The target is a (2Fe-2S) ferredoxin domain-containing protein from Cyanophyceae.

Target sequence: MVENSQVERRLLVCQNRTCRKQGSAKILAAFQAFDTPNIAVEKSGCLGQCGNGPMVLVLPEEIWYSHVHIDKVSAVVEKHLLGGVPVKKMLYS

Starting antibody Fv, with heavy (HC) and light (LC) chains each numbered sequentially: VH: QVQLQESGPGLVKPSQTLSLTCSFSGFSLSESDMGVGWIRQPSGKGLEWLAHIYWDDDKSYNPSLKSRLTISKDTSKNQVSLKITSVTAADTAVYFCAHEYHLRKRPGYWGQGTLVTVSS VL: DIQMTQSTSSLSASVGDRVTITCRASQSVYLSLNWYQQKPGKAVKLLIYYTAYLQSGVPSRFSGSGSGTDYTLTISSLQQEDFATYFCQQGDDLPYTFGQGTKLEIK

Here is the predicted structure of the unmutated complex.
Amino acid sequence: MVENSQVERRLLVCQNRTCRKQGSAKILAAFQAFDTPNIAVEKSGCLGQCGNGPMVLVLPEEIWYSHVHIDKVSAVVEKHLLGGVPVKKMLYS
Amino acid sequence: QVQLQESGPGLVKPSQTLSLTCSFSGFSLSESDMGVGWIRQPSGKGLEWLAHIYWDDDKSYNPSLKSRLTISKDTSKNQVSLKITSVTAADTAVYFCAHEYHLRKRPGYWGQGTLVTVSS
Amino acid sequence: DIQMTQSTSSLSASVGDRVTITCRASQSVYLSLNWYQQKPGKAVKLLIYYTAYLQSGVPSRFSGSGSGTDYTLTISSLQQEDFATYFCQQGDDLPYTFGQGTKLEIK
Repeated sequence: MVENSQVERRLLVCQNRTCRKQGSAKILAAFQAFDTPNIAVEKSGCLGQCGNGPMVLVLPEEIWYSHVHIDKVSAVVEKHLLGGVPVKKMLYS
Repeated sequence: QVQLQESGPGLVKPSQTLSLTCSFSGFSLSESDMGVGWIRQPSGKGLEWLAHIYWDDDKSYNPSLKSRLTISKDTSKNQVSLKITSVTAADTAVYFCAHEYHLRKRPGYWGQGTLVTVSS
Repeated sequence: DIQMTQSTSSLSASVGDRVTITCRASQSVYLSLNWYQQKPGKAVKLLIYYTAYLQSGVPSRFSGSGSGTDYTLTISSLQQEDFATYFCQQGDDLPYTFGQGTKLEIK
């Protein structure tokens, strides 16, 4: 069985130049302001999809979100990070 | 279960075109998010990523080799091909194909490799 | 291109030892760092993705850590089947690049 349940979960926010122009620095800070125990919120480099930014990656499940603007942050936190259910309408694949 | 098998000519003369085929099972390039990449390893040396192709025909090539590489797929046959033009002895290597899942940014499952020797 | 360096090309250890293999990137790869195992005559096997997460079927004695430019693979109690060459690979930017490998020899 998967051993990843014993490793800290992560949410990565893209900080590539294109994503920063779309406001991803504020999105990173917004995620960091939530109380999410056992989930580290960190920056990432280019995800190759910055035209669809701000881009967010949730690990270990490798789930991508696109167009993560400020009004979407609480939905990701409450439904996915705390509630365990990915926000389907925001998924990027 | 995902399986990949490389096939190639074994021996190629300098200046010729090297053609490789990856035949795979356990997934299809008709499925969203599926892809195949190519990696090579010269004897006793490190691994060099060459190219990948995804289900939607999105392609990327290693810039150091891009002018000589062509990757293509045949979805109905579950095959991906790689061509390398104008080969030299530096192209002698074991060639691997690998499953690459879209956005995961890594080779996942690998074939066992096929040796190609470039010799006059 | 992002250069990946594994400073140790060969390492010897005994069964039961804790082994650490290091990998350094020429620039930050933002946790997009994977580890592979290669044995002679066998397909290359993905062990760890995104720095720390085990691929399905990989024993828990394998672990990964790191950030920025510096990453490690650790085998907590070396087993006889762990004799292999280990490669790191960055996925942050194309072309994907690999370290030159660390050959682990068991005494």

None of these binders was made or tested, so all structures and binding effects are computed predictions.

## Variant 1: HC D33T and LC Y50F

HC D33 only grazes target S93, while LC Y50, in CDR-L2, rests on target strand residues L57, L59 and E62. The variant is a poorer predicted binder, and the starting design remains the incumbent. LC F50 keeps those contacts and adds target L12, and HC T33 still grazes target S93, so the contacts do not explain the decline.

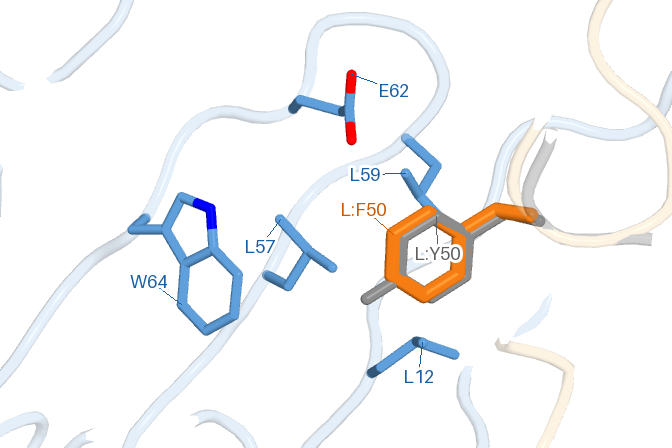
LC Y50F near target L12, L57, L59 and E62, with the old side chain gray, the new one orange and target residues blue. Here and below, any dashes link polar atoms that lie close in one sampled model; the text goes by what most predictions agree on, which may be fewer bonds.

## Variant 2: LC Y30I

LC Y30, in CDR-L1, lies against target K43, S44 and G45, where a strand runs into a loop. Isoleucine makes a far poorer predicted binder, with no reliable bound pose. A flat ring probably covers this glycine-containing stretch better than a short, branched side chain can.

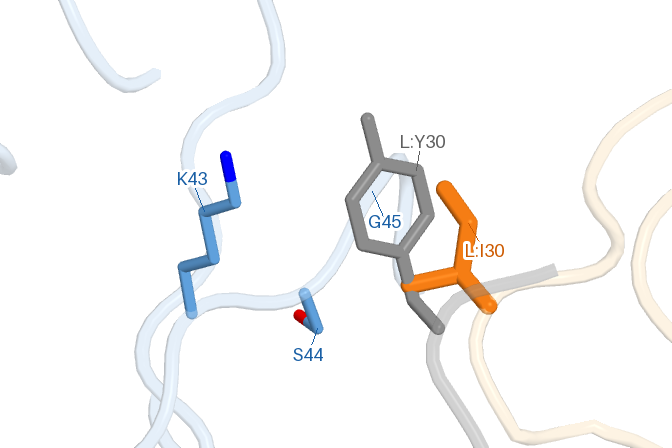
LC Y30I beside target K43, S44 and G45.

## Variant 3: LC Y49F and Y53W

Framework residue LC Y49 hydrogen-bonds to target N4 and the P60 backbone and touches E62. LC Y53, in CDR-L2, covers target N4, V7, L59 and P60 and hydrogen-bonds to the E8 backbone. The result is a much poorer predicted binder that cannot be placed with confidence. Both substitutions remove a hydroxyl, so lost hydrogen bonds are a plausible cause, as is the bulk of tryptophan.

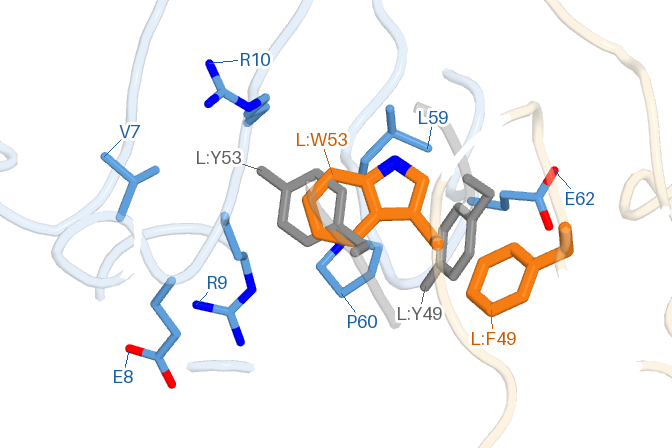
LC Y49F and Y53W with target V7, E8, L59, P60 and E62.

## Variant 4: LC Q55H and D92Q

LC Q55, in CDR-L2, has no consistent target contact, and LC D92, in CDR-L3, brushes target G45 and C46. This variant is a better predicted binder and becomes the incumbent. Contacts at both positions are unchanged. A neutral amide may suit the target loop better than a carboxylate, but neither substitution can be credited alone.

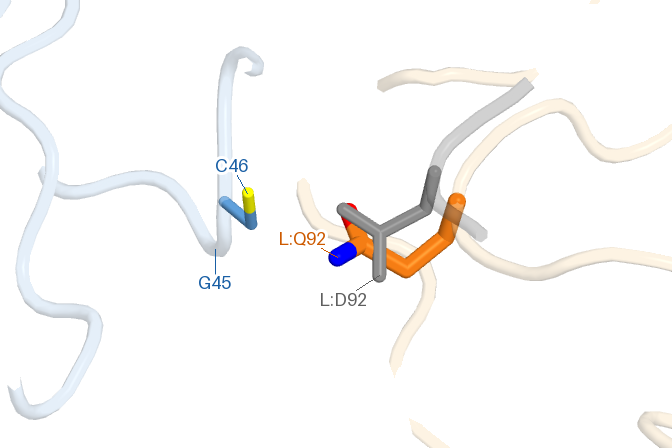
LC D92Q next to target G45 and C46.

## Variant 5: HC Y101R and LC Y49F

HC Y101, in CDR-H3, leans on target W64. LC Y49 hydrogen-bonds to the target P60 backbone and touches E62. Predicted binding is about the same, so the incumbent stays. HC R101 makes no lasting contact, while LC F49 sits against target P60 and E62. Unless the changes offset each other, the HC Y101 ring and LC Y49 hydroxyl look dispensable, which points to LC Y53W as the trouble in variant 3.

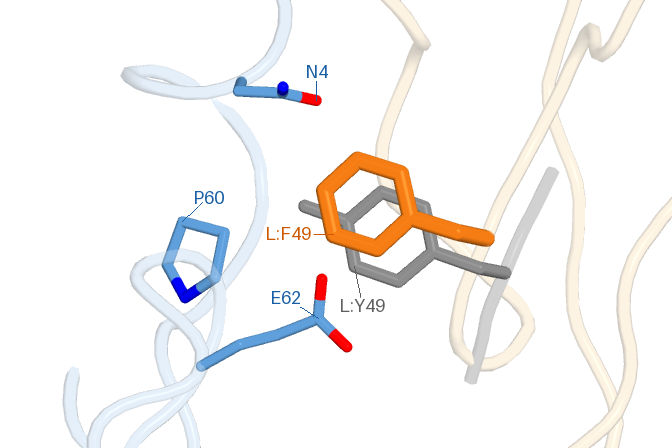
LC Y49F with target N4, P60 and E62.

## Variant 6: HC R104K and K105L

In CDR-H3, HC R104 lies against target E62 and W64 and forms a salt bridge with E62. HC K105 hydrogen-bonds to the target C46 backbone. Replacing both gives a far poorer predicted binder with no dependable pose. Leucine's side chain cannot donate a hydrogen bond, and lysine lacks arginine's flat guanidinium group, so either could contribute.

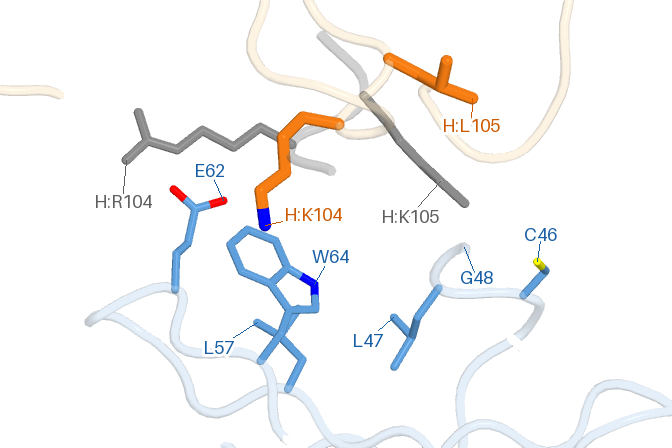
HC R104K and K105L, overlaid on the incumbent's pose, with target C46, L47, E62 and W64.

## Variant 7: HC R106P and LC Y30S

HC R106, also in CDR-H3, makes another salt bridge to target E62, and LC Y30 covers target K43 to G45. The variant is a much poorer predicted binder, and its placement is uncertain. Proline removes a charge and constrains the loop, while serine gives up the ring that seemed important in variant 2. Their effects cannot be separated.

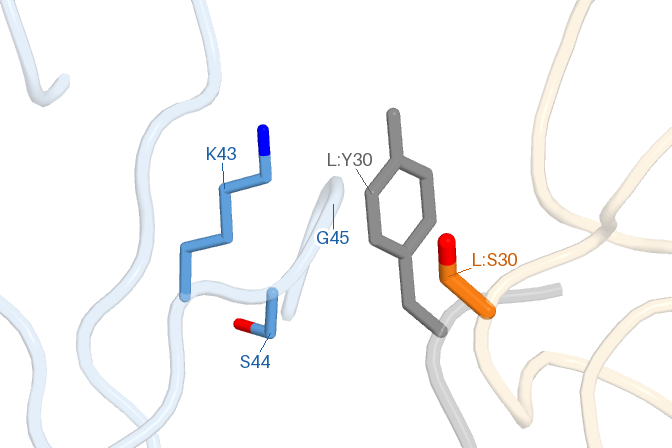
LC Y30S beside target K43, S44 and G45.

## Variant 8: HC R106Y and LC Y49R

Both original residues meet target E62, HC R106 through its charge and LC Y49 through packing. A far poorer predicted binder results, without a trustworthy pose. Arginine at LC 49 apparently cannot replace the lost salt bridge, and it may do harm of its own.

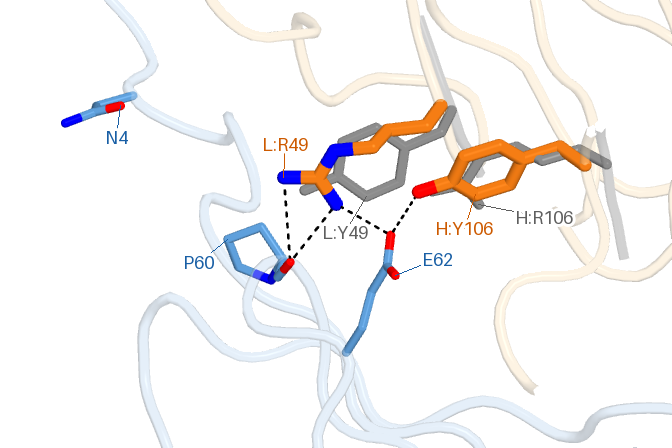
HC R106Y and LC Y49R with target N4, P60 and E62.

## Variant 9: HC K105V

HC K105 donates a hydrogen bond to the backbone of target loop residue C46. Valine alone is enough to make a much poorer predicted binder, and no clear pose emerges. Reaching this backbone probably takes a long side chain with a polar tip, which would also account for variant 6.

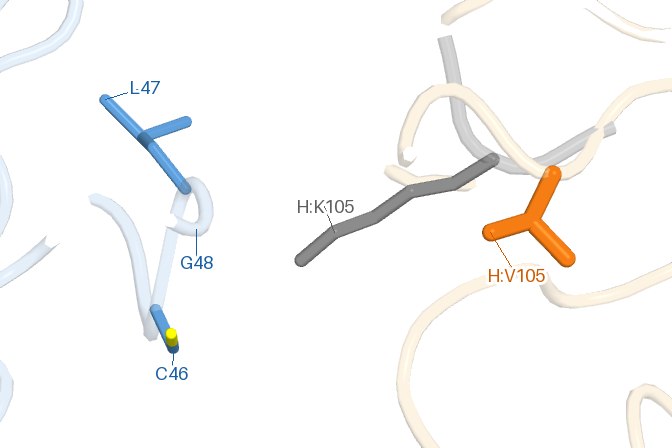
HC K105V, overlaid on the incumbent's pose, near target C46, L47 and G48.

## Variant 10: LC Y50I and Q92N

In the incumbent, LC Y50 covers a hydrophobic patch of target L12, L57 and L59, while LC Q92 skims target G45 and C46. The pair yields a far poorer predicted binder with no reliable placement. Isoleucine may lack the breadth to span these leucines, although the shorter amide at LC 92 could share the blame.

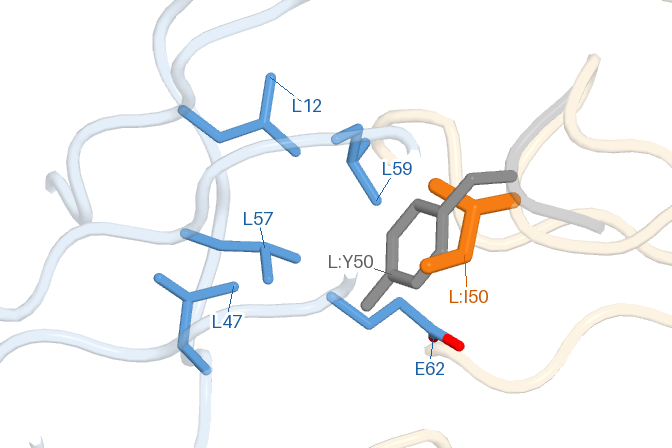
LC Y50I, overlaid on the incumbent's pose, with target L12, L57 and L59.

## Variant 11: HC L103M and LC L31Y

HC L103, in CDR-H3, contacts target W64 and Y92. LC L31, in CDR-L1, hardly reaches target R10, L12 and E42. The variant is a better predicted binder, and both substitutions are carried forward. HC M103 keeps its aromatic neighbors and adds target G48 and Q49. LC Y31 now packs against the strand residues that leucine only approached, though LC Y53 loses a hydrogen bond to target R10. Both longer side chains probably fill space at the interface, but their separate contributions are unknown.

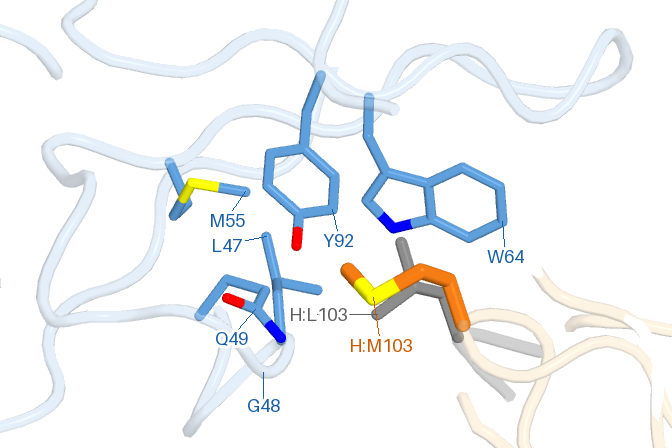
HC L103M among target G48, Q49, W64 and Y92.

## Variant 12: HC M103F and R104K

HC M103 touches target G48, Q49, W64 and Y92, and HC R104 pairs with target E62 while resting on W64. This is a poorer predicted binder than the incumbent. HC K104 preserves the salt bridge and packing, whereas HC F103 loses target G48. A rigid ring may follow the loop less well than methionine, though lysine could also carry a cost.

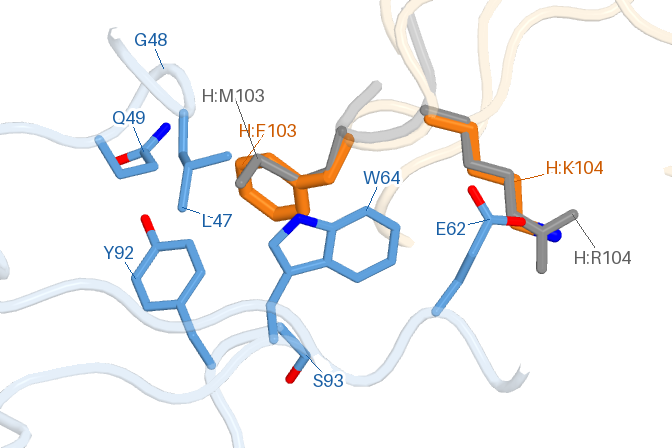
HC M103F and R104K with target G48, Q49, E62, W64 and Y92.

## Variant 13: HC R106G and LC Y53W

HC R106 pairs with target E62. LC Y53 covers target N4, V7, L59 and P60 and here hydrogen-bonds to the E8 and R10 backbone. Changing them produces a far poorer predicted binder whose pose is unresolved. Glycine cannot form the salt bridge, and tryptophan probably fits the tyrosine site badly, so either might suffice.

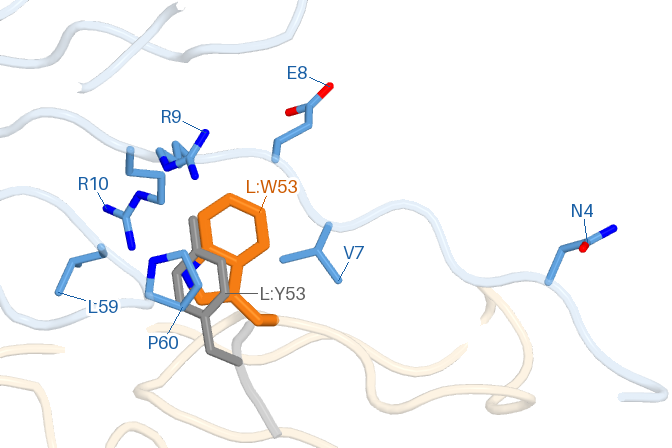
LC Y53W with target N4, V7, E8, R10, L59 and P60.

## Variant 14: HC R106Y

This substitution isolates HC R106, whose only steady contact is its salt bridge to target E62. The variant is a much poorer predicted binder and lacks a convincing pose. Positive charge here seems important, consistent with the variants carrying proline or glycine.

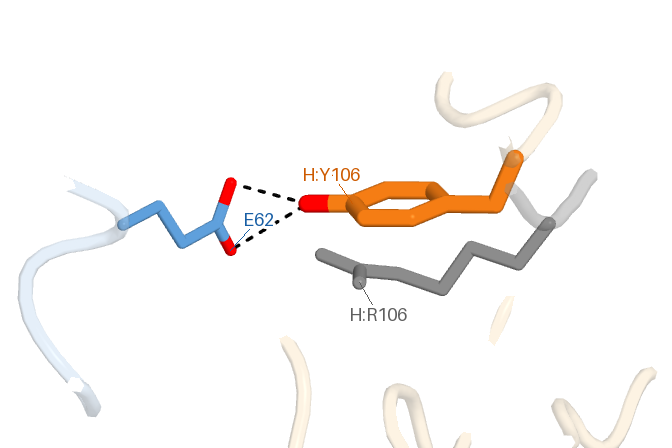
HC R106Y beside target E62.

## Variant 15: LC Y53H

LC Y53 combines packing around target L59 and P60 with hydrogen bonds to the E8 and R10 backbone. With histidine, the design is a far poorer predicted binder and cannot be positioned reliably. The smaller ring probably cannot span both sets of contacts. Together with the tryptophan variants, this suggests that the site needs tyrosine's particular shape and hydroxyl.

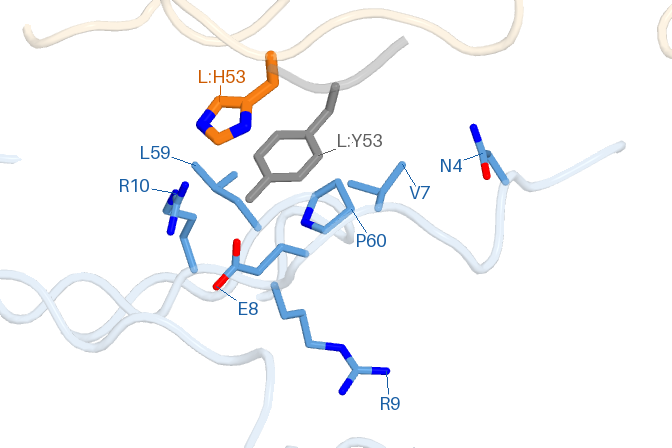
LC Y53H with target E8, R10, L59 and P60.

## Variant 16: HC S32K

HC S32, in CDR-H1, makes no regular contact with the target. Lysine gives a better predicted binder, which becomes the incumbent. HC K32 reaches target S93, the last residue of the chain. Its length probably extends the interface, and attraction to the terminal carboxylate might help, although no salt bridge is seen.

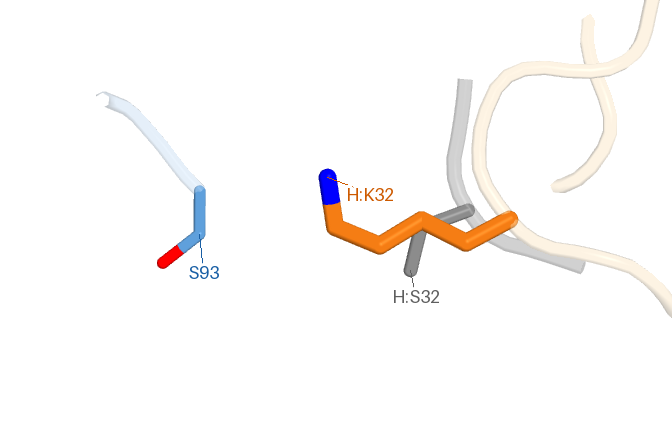
HC S32K beside target S93.

## Variant 17: HC M103G and LC Q92E

HC M103 sits among target G48, Q49, W64 and Y92. LC Q92 now rests on target G45 and hydrogen-bonds to the C46 backbone. The variant is a far poorer predicted binder. HC G103 retains only a faint contact with target W64, while LC E92 keeps glutamine's contacts. LC Y31 also loses target L12 and gains a hydrogen bond to E42. The emptied methionine site is the likeliest cause, but restoring a negative charge at LC 92 may add to it.

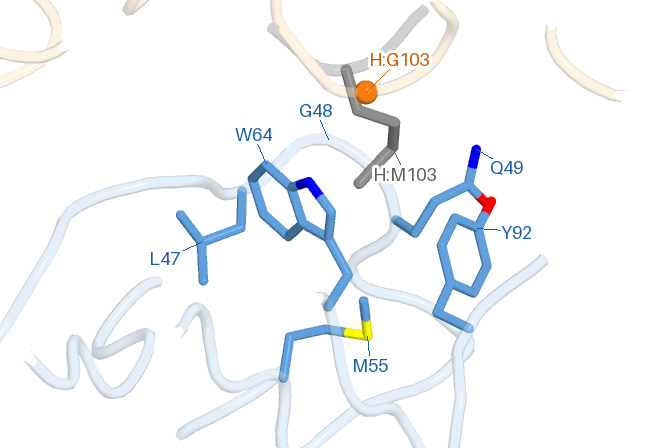
HC M103G among target G48, Q49, W64 and Y92.

## The final design and what the predictions favor

The best design is variant 16, a far better predicted binder than the start, with a confidently modelled interface. It carries HC S32K and L103M, plus LC L31Y, Q55H and D92Q.

Final sequence: VH: QVQLQESGPGLVKPSQTLSLTCSFSGFSLSEKDMGVGWIRQPSGKGLEWLAHIYWDDDKSYNPSLKSRLTISKDTSKNQVSLKITSVTAADTAVYFCAHEYHMRKRPGYWGQGTLVTVSS VL: DIQMTQSTSSLSASVGDRVTITCRASQSVYYSLNWYQQKPGKAVKLLIYYTAYLHSGVPSRFSGSGSGTDYTLTISSLQQEDFATYFCQQGQDLPYTFGQGTKLEIK

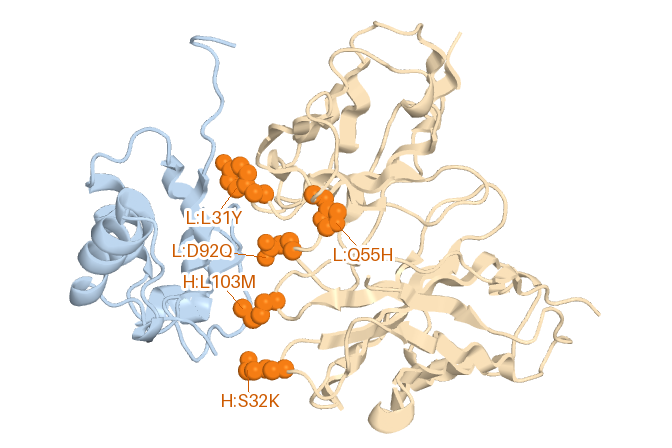
The final complex, with the target pale blue, the binder pale orange and side chains that differ from the start as orange spheres.

The predictions favor a positively charged CDR-H3, with HC R104 and R106 pairing with target E62 and HC K105 reaching the target C46 backbone. Beside them, a long, flexible hydrophobic residue suits HC 103, where methionine joins target G48 and Q49 to W64 and Y92. Lysine at HC 32, against target S93, is the only gain traced to a single substitution.

On the light chain, they favor tyrosines: LC Y30 over target K43 to G45, LC Y31 over target R10, L12 and E42, LC Y50 on the leucine patch, and LC Y53 at the target E8 and R10 backbone. LC 49 appears to accept tyrosine or phenylalanine, and glutamine is the best-supported choice at LC 92.

The clearest things to avoid are removing the long basic side chains at HC 105 or 106 and shrinking LC Y30 or Y53. Paired substitutions also argue, less directly, against glycine at HC 103, isoleucine at LC 50 and tryptophan at LC 53.